Client: The target is a DUF3227 domain-containing protein from an unclassified Candidatus Bathyarchaeota archaeon, possibly just one domain of it. The site is a helical surface with a neighbouring loop, and the binder is a nanobody.

The target sequence is: MSEKQTNQKKKLGDASLNEAKKKFNELLVESILEGLDFGEVVLRFLELKSQVKRDSIAEKPELFVEKLEDLLGVWMADIFEERILRILCGKLGIEYSVIDALTFSNAVKKSLKEYLKTCQNGT

The starting nanobody is: QLQLVESGGGLVQAGGSMRLSCAASRNISDFRKGWHRQAPGKQRELVAKIRRLATYYADSVKGRFTISRDNTKNTVYLQMNSLKVEDTAVYYCAALSSSSLTLYWGQGTQVTVSS

Predicted complex (target, then binder):
Amino acid sequence: MSEKQTNQKKKLGDASLNEAKKKFNELLVESILEGLDFGEVVLRFLELKSQVKRDSIAEKPELFVEKLEDLLGVWMADIFEERILRILCGKLGIEYSVIDALTFSNAVKKSLKEYLKTCQNGT
Amino acid sequence: QLQLVESGGGLVQAGGSMRLSCAASRNISDFRKGWHRQAPGKQRELVAKIRRLATYYADSVKGRFTISRDNTKNTVYLQMNSLKVEDTAVYYCAALSSSSLTLYWGQGTQVTVSS
């Protein structure tokens, strides 16, 4: 196995991992839009008023939670957080029980780790 | 309808402990549950909440307060340790039905921490 072929596989593997992370964030955004009542309106408001960036929510889930709670109050935000996580698990093929005892932010981080494992194993 | 009744409040010395209970009039095992408090002249603030096993605590009470529940008794608890004078407030139990999206409140129980 030549060194150039090994480096090319490593470089392609890194690009595939970055694409997997981007796809995860897209699935999370889809889950947010489906789990919130008026999800597009809410998410757009958070983008405009609260510096939440749609393309990087998975990198800063704590900011998303903080701003959602500011907008909706802690009790309604908690309802929608569970709805979002259940939808996300369905899209990822992950059992909700893997994350059901975690805060939203930690659940997103663990879901990402689980998703990346399936992408590596499914190559 | 759901009624929530707090108990266990009263006067306690700083450094002491107190356990608040919140009895629900029916099963609340699938409700989100929590405690708020309001000191005179202050805004009501979230103290602790619990959803399944996920808990949240306000920074001012972390490590001192513990929320728990007993679903067989329809009861939510707040264990308060290492109490400070600034913990003096009316404490309110809250429960949210996920099916009706209705938030229920208790009448509150006074906690007074003396120096």

How do they meet?

Consultant: The structures and binding effects I describe are all computed predictions, and none is measured. Numbering runs sequentially along each chain, without an antibody scheme. In the starting model, target Trp75 lies among binder Arg32, His36, Lys49, Ala94, Leu96 and Leu103. Binder Arg32, Lys49 and Arg51 form salt bridges with target Asp78, while binder Arg52 and Leu53 reach the target loop at Asp100 and Ala101.

Client: What does p.Leu53Arg in CDR2 do?

Consultant: It is predicted to be tolerated, with no clear gain. Binder Leu53 rests against target Ala101. Arginine keeps that contact and adds packing and a salt bridge with target Asp100, but binder Lys49 loses its salt bridge to target Glu69. These changes may offset each other. The starting design remains the incumbent, meaning the best so far, on which each candidate is built.

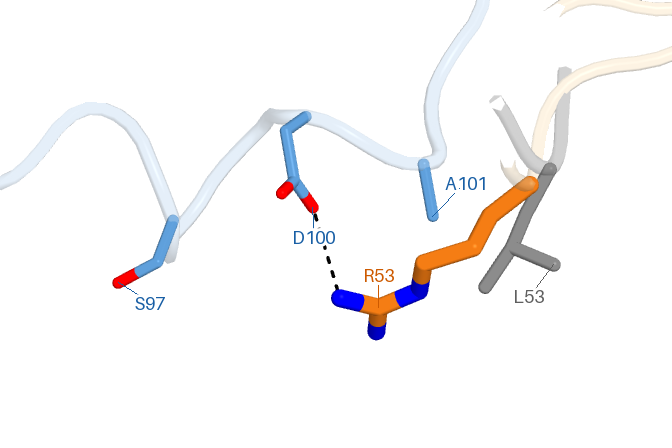
The substitution p.Leu53Arg is shown with the old side chain gray, the new one orange, and target Ser97, Asp100 and Ala101 blue. In every panel, a dashed line is a polar contact in that particular model; only those that persist from model to model count as bonds in the text.

Client: How does p.Ala94Trp in CDR3 fare?

Consultant: The modelled interaction gets weaker. The small methyl group of binder Ala94 sits against target Trp75, and with tryptophan there the nanobody cannot be placed reliably. Crowding is a reasonable guess, though there are no dependable new contacts to confirm it. Alanine stays.

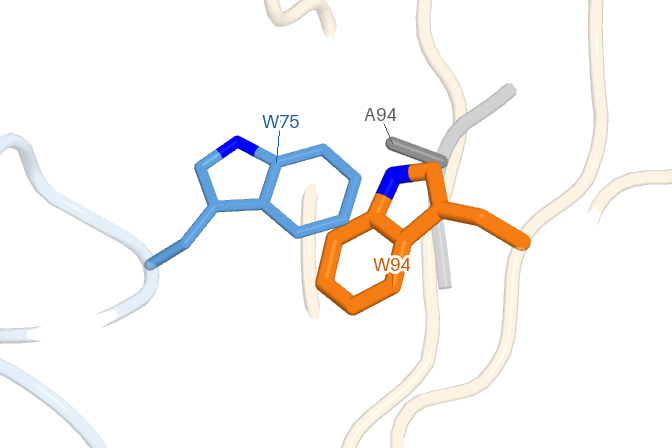
A close-up shows p.Ala94Trp beside target Trp75.

Client: And p.Ala54Val in CDR2?

Consultant: The modelled interaction gets stronger. Alanine only grazes target Ala101, Leu102 and Thr103, whereas valine packs against them. Its extra nonpolar bulk probably fills space beside this loop, apparently outweighing the loss of a hydrogen bond from binder Arg51 to target Tyr96. This candidate becomes the incumbent.

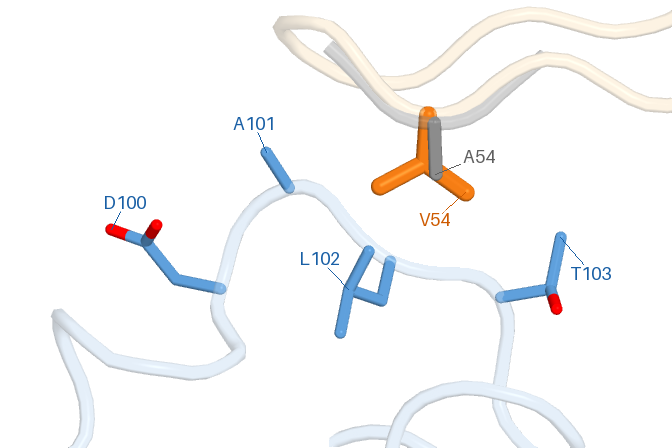
Target loop residues Asp100 to Thr103 are drawn around p.Ala54Val.

Client: What happens with p.Arg32Leu in CDR1?

Consultant: That is predicted to be damaging. Binder Arg32 lies against target Trp75, Asp78 and Ile79, and its charged tip pairs with target Asp78 and Glu82. The leucine candidate has no trustworthy binding arrangement. Leucine offers nonpolar surface but cannot form salt bridges, which may account for the loss. Arg32 is kept.

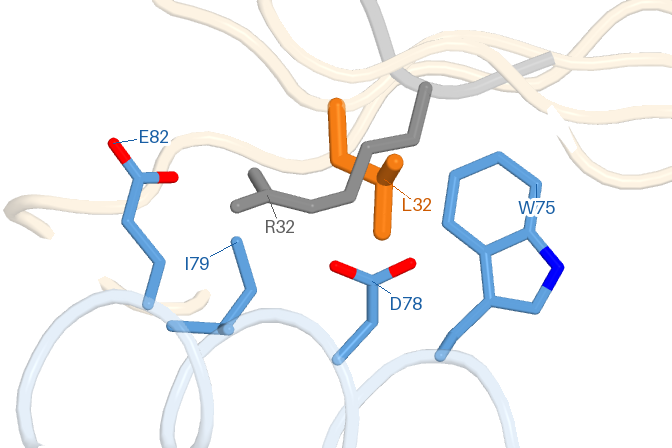
The view of p.Arg32Leu includes target Trp75, Asp78, Ile79 and Glu82.

Client: What about p.Arg32Phe at the same position?

Consultant: Here too the modelled interaction gets weaker, and the incumbent stands. How this candidate would sit on the target is uncertain. An aromatic ring could in principle lie against target Trp75, but it cannot replace arginine's charge pairing with target Asp78 and Glu82.

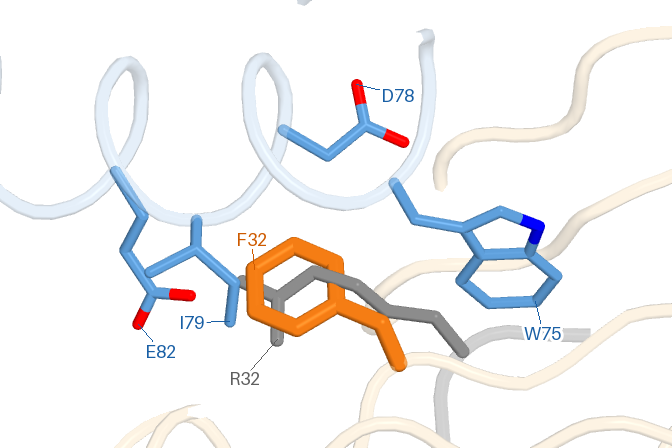
Target Trp75, Asp78, Ile79 and Glu82 appear with p.Arg32Phe.

Client: How does p.Val54Met in CDR2 compare?

Consultant: It is predicted to be advantageous, so Met54 is carried forward. Like valine, methionine contacts target Ala101, Leu102 and Thr103. Elsewhere, binder Arg32 gains a hydrogen bond to the backbone of target Asp78, and binder Arg51 now packs against that aspartate. The longer, flexible side chain may let the nanobody settle more closely onto the helix while still touching the loop.

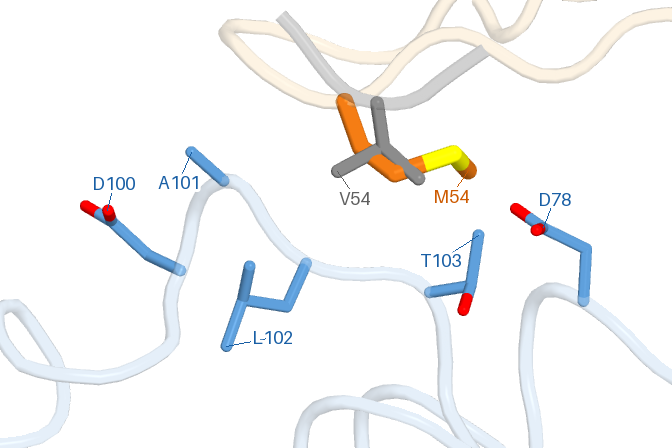
This close-up shows p.Val54Met with target Asp78 and Asp100 to Thr103.

Client: What comes of p.Leu53Asp, next door?

Consultant: The modelled interaction gets much weaker. Leucine's contact with target Ala101 disappears, and aspartate finds no lasting partner. Binder Met54 leaves target Thr103, and the newly gained contacts with target Asp78 go, although binder Leu101 picks up target Ile79. Repulsion from the negative charge of target Asp100 is a plausible cause. The substitution is dropped.

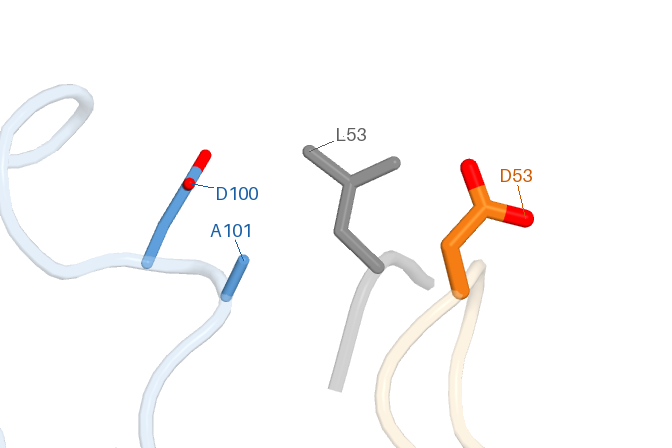
Target Asp100 and Ala101 are shown near p.Leu53Asp.

Client: And p.Leu53Arg, now on the incumbent carrying Met54?

Consultant: This time it is predicted to be advantageous, and Arg53 joins the incumbent. As before, arginine keeps the contact with target Ala101 and adds packing and a salt bridge with target Asp100. The cost here is the contact between binder Leu101 and target Met76, whereas earlier it is a salt bridge. That may explain the difference, and it suggests that a neutral substitution deserves another look once its neighbour changes.

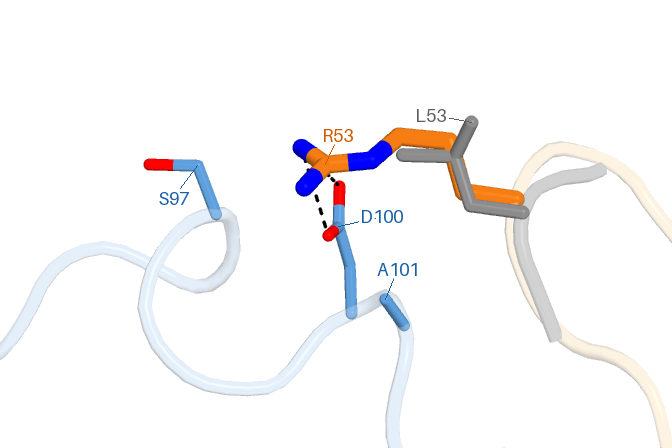
The substitution p.Leu53Arg is drawn with target Ser97, Asp100 and Ala101.

Client: What is the effect of p.Leu103Ile in CDR3?

Consultant: The modelled interaction gets weaker, so leucine stays. Either side chain touches target Trp75, and binder Leu101 even regains target Met76, so the contacts do not explain the result. Isoleucine branches closer to the backbone, which might fit less comfortably here.

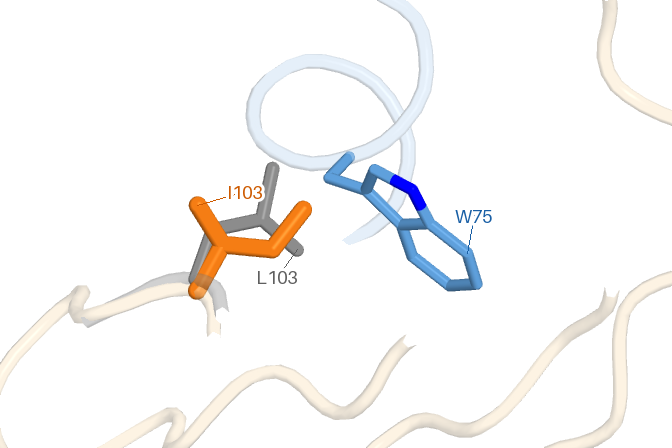
A close-up shows p.Leu103Ile next to target Trp75.

Client: How about p.Arg51Tyr in CDR2?

Consultant: It is predicted to be severely damaging. In the incumbent, binder Arg51 packs against target Asp78 and Glu82 and forms salt bridges with them. Tyrosine manages only a hydrogen bond to Glu82. Binder Arg52 gains a salt bridge to that glutamate, but binder Lys49 loses its packing against target Asp78. This acidic patch seems poorly served by a neutral ring, and Arg51 remains.

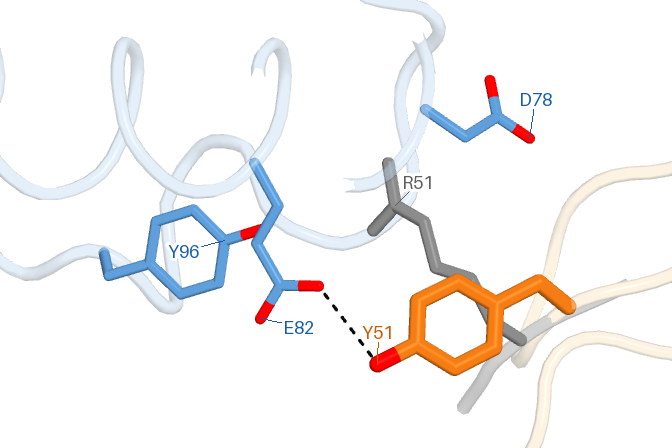
Target Asp78, Glu82 and Tyr96 are drawn around p.Arg51Tyr.

Client: What does p.Ser98Ala in CDR3 change?

Consultant: The modelled interaction stays about the same. Serine has no consistent contact with the target, and alanine merely brushes target Ile79, while binder Leu101 regains target Met76. The position appears to lie at the rim, where so small a change matters little. The incumbent keeps serine.

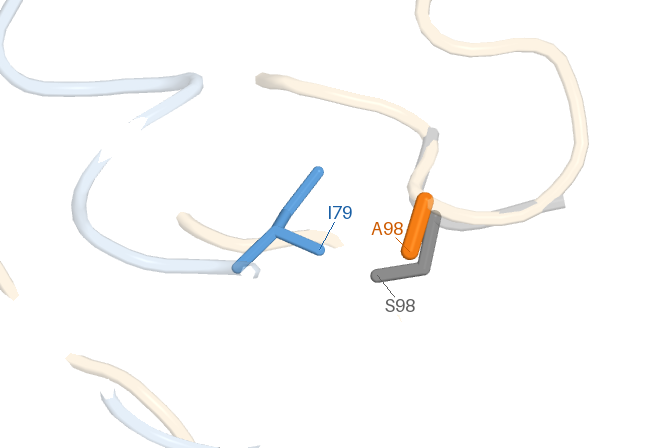
The view shows p.Ser98Ala and target Ile79.

Client: And p.Arg32Ser in CDR1?

Consultant: The modelled interaction gets far weaker. Serine still touches target Trp75, but arginine's contacts with target Asp78, Ile79 and Glu82 are gone. Binder Arg51, Arg53 and Met54 also lose some packing, and new contacts from binder Leu46, Lys49 and Arg52 do not make up for it. Serine probably lacks both the reach and the charge needed here, and it is not adopted.

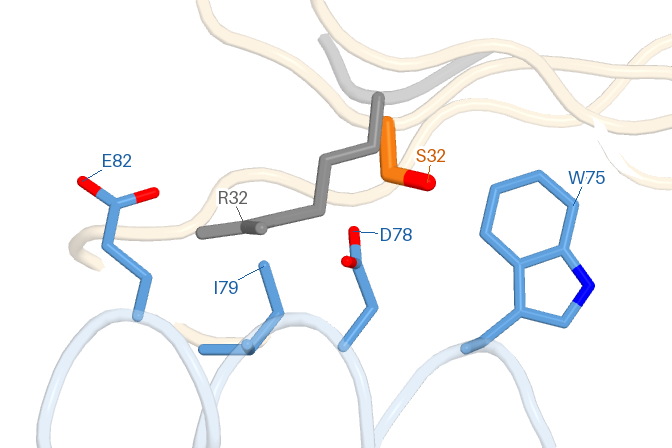
The substitution p.Arg32Ser appears with target Trp75, Asp78, Ile79 and Glu82.

Client: How does p.Leu103Phe in CDR3 turn out?

Consultant: It is predicted to be highly damaging. Phenylalanine contacts target Trp75 as leucine does, but the hydrogen bond from binder His36 to that tryptophan is lost. Binder Lys49 and Arg53 lose packing too, though binder Leu46 and Leu101 gain some. Taken with the isoleucine result, this suggests that the exact shape around target Trp75 matters more than added hydrophobic surface. Leu103 is retained.

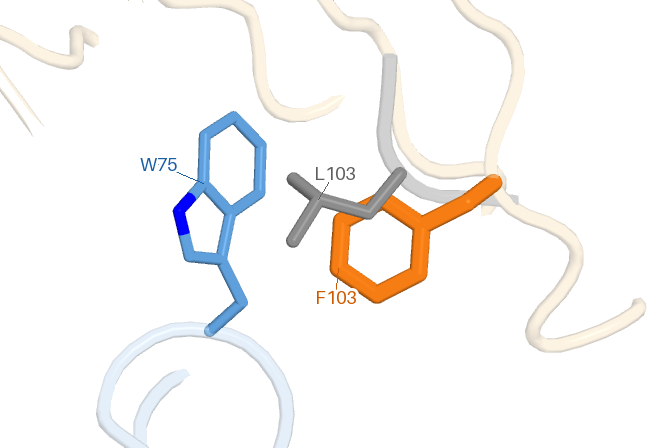
Target Trp75 is shown alongside p.Leu103Phe.

Client: What about p.Lys49Tyr in CDR2?

Consultant: The modelled interaction gets much weaker. Lysine lies against target Trp75 and Asp78 and forms a salt bridge with the latter. Tyrosine instead contacts target Val74 and Asp78, with a hydrogen bond replacing the salt bridge. Binder Leu46, Arg52 and Tyr56 gain contacts, while binder Arg51 and Arg53 lose packing. Removing a positive charge beside target Asp78 is the likely cost, and the incumbent is unchanged.

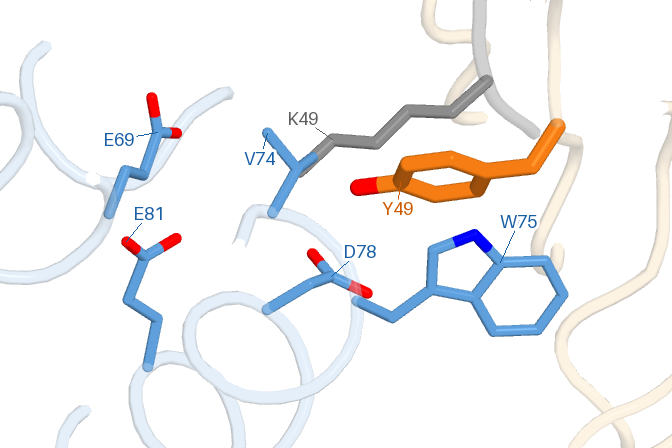
This view of p.Lys49Tyr includes target Glu69, Val74, Trp75, Asp78 and Glu81.

Client: What follows from p.Arg51Lys, also in CDR2?

Consultant: It is predicted to be severely damaging, even though the charge is preserved. Lysine keeps the salt bridge to target Glu82 but loses arginine's hold on target Asp78. Binder Arg32, Lys49 and Arg53 also shed contacts, despite some new packing by binder Met54 and Leu101. Arginine's broad guanidinium group probably spans these acidic residues in a way neither lysine nor tyrosine can, so it stays.

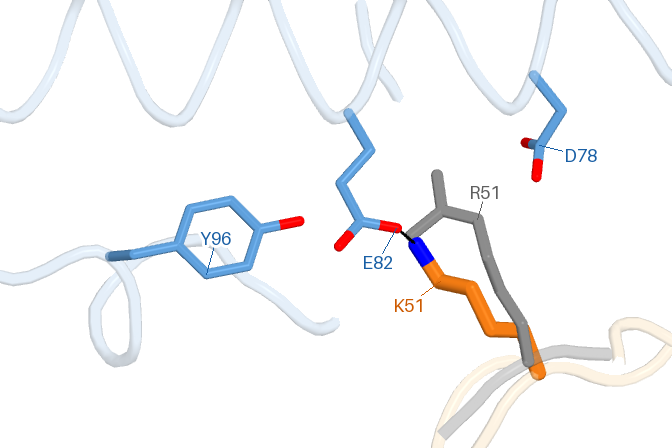
Target Asp78, Glu82 and Tyr96 appear beside p.Arg51Lys.

Client: How does p.Arg32Val in CDR1 do?

Consultant: The modelled interaction gets far weaker, and the candidate is set aside. No reliable complex emerges, so valine's contacts are unknown. Like leucine, phenylalanine and serine at this position, it cannot form arginine's salt bridges with target Asp78 and Glu82, which is plausibly their shared problem.

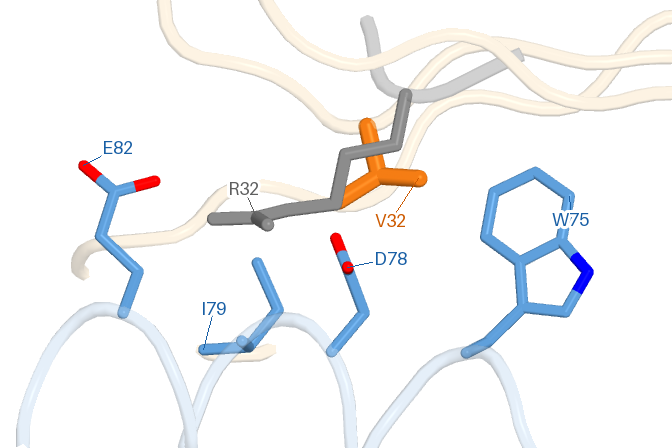
A close-up shows p.Arg32Val with target Trp75, Asp78, Ile79 and Glu82.

Client: What does p.Leu96Trp in CDR3 do?

Consultant: It is predicted to be highly damaging. Binder Leu96 nestles against target Trp75 and Ile79, whereas the tryptophan candidate cannot be positioned with confidence. Its fused rings may be too large for the space, but that is only an inference. The incumbent holds.

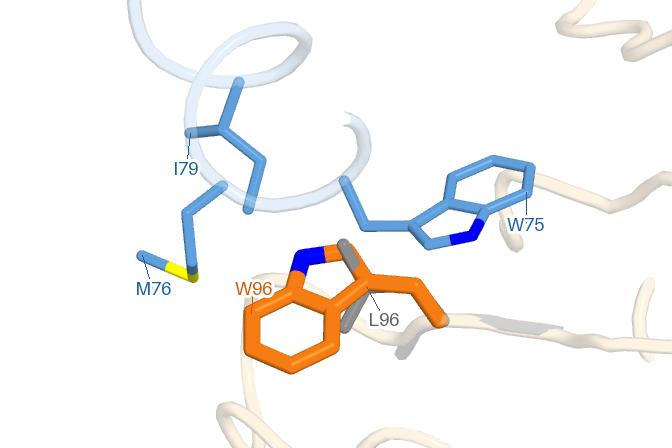
The p.Leu96Trp variant is laid onto the earlier design's pose, with target Trp75, Met76 and Ile79 drawn.

Client: And p.Leu96Phe at that position?

Consultant: The modelled interaction gets stronger. Phenylalanine keeps leucine's contacts with target Trp75 and Ile79 and also reaches target Met76. Binder Ser98 now meets target Ile79, binder Leu101 regains target Met76, and binder Lys49 adds a salt bridge to target Glu81. A single flat ring seems to cover this hydrophobic patch better than leucine, without tryptophan's bulk. This candidate becomes the incumbent.

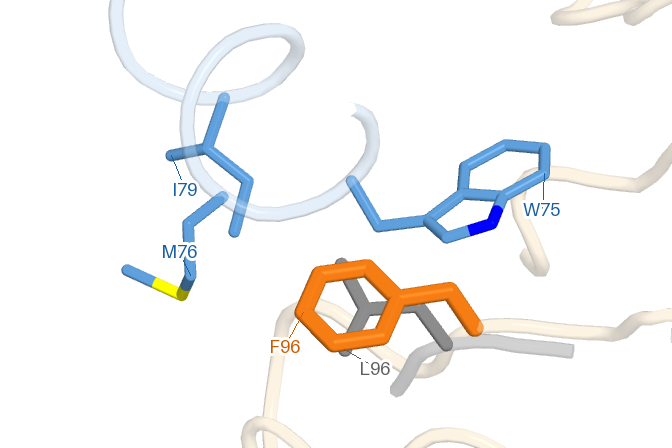
Target Trp75, Met76 and Ile79 are drawn around p.Leu96Phe.

Client: Which design is best overall?

Consultant: The one carrying p.Leu53Arg, p.Ala54Met and p.Leu96Phe relative to the start. Its modelled interaction is far stronger than the starting nanobody's, and its interface is predicted with confidence.

Its sequence is: QLQLVESGGGLVQAGGSMRLSCAASRNISDFRKGWHRQAPGKQRELVAKIRRRMTYYADSVKGRFTISRDNTKNTVYLQMNSLKVEDTAVYYCAAFSSSSLTLYWGQGTQVTVSS

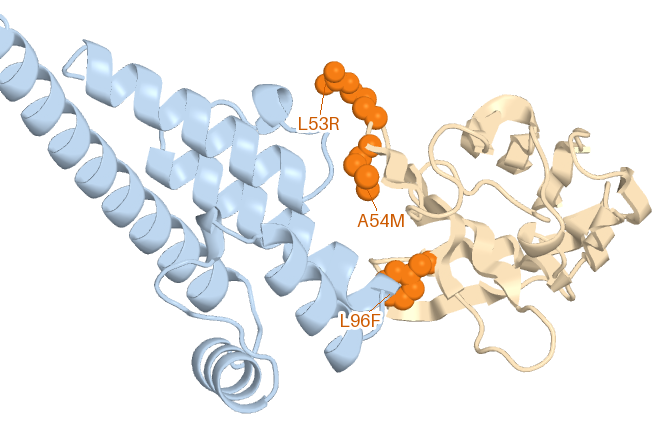
The whole final complex has the target in pale blue and the binder in pale orange, with side chains that differ from the start as orange spheres.

Client: So what does this target want from a binder?

Consultant: The predictions favor a closely fitted, mostly nonpolar surface against target Trp75, Met76 and Ile79. On the binder, that means a small Ala94, leucine at 103 and phenylalanine at 96, with framework His36 hydrogen bonding to the tryptophan.

Beside that patch, they favor long, positively charged side chains facing target Asp78, Glu81 and Glu82. Binder Arg32, Lys49 and Arg51 supply these, and at 51 even lysine is no substitute. At the target loop, they favor binder Met54 for packing, together with binder Arg53 to pair with target Asp100.

They argue against removing the charge at binder positions 32, 49 or 51, placing aspartate at 53, putting tryptophan at 94 or 96, and reshaping 103 with isoleucine or phenylalanine.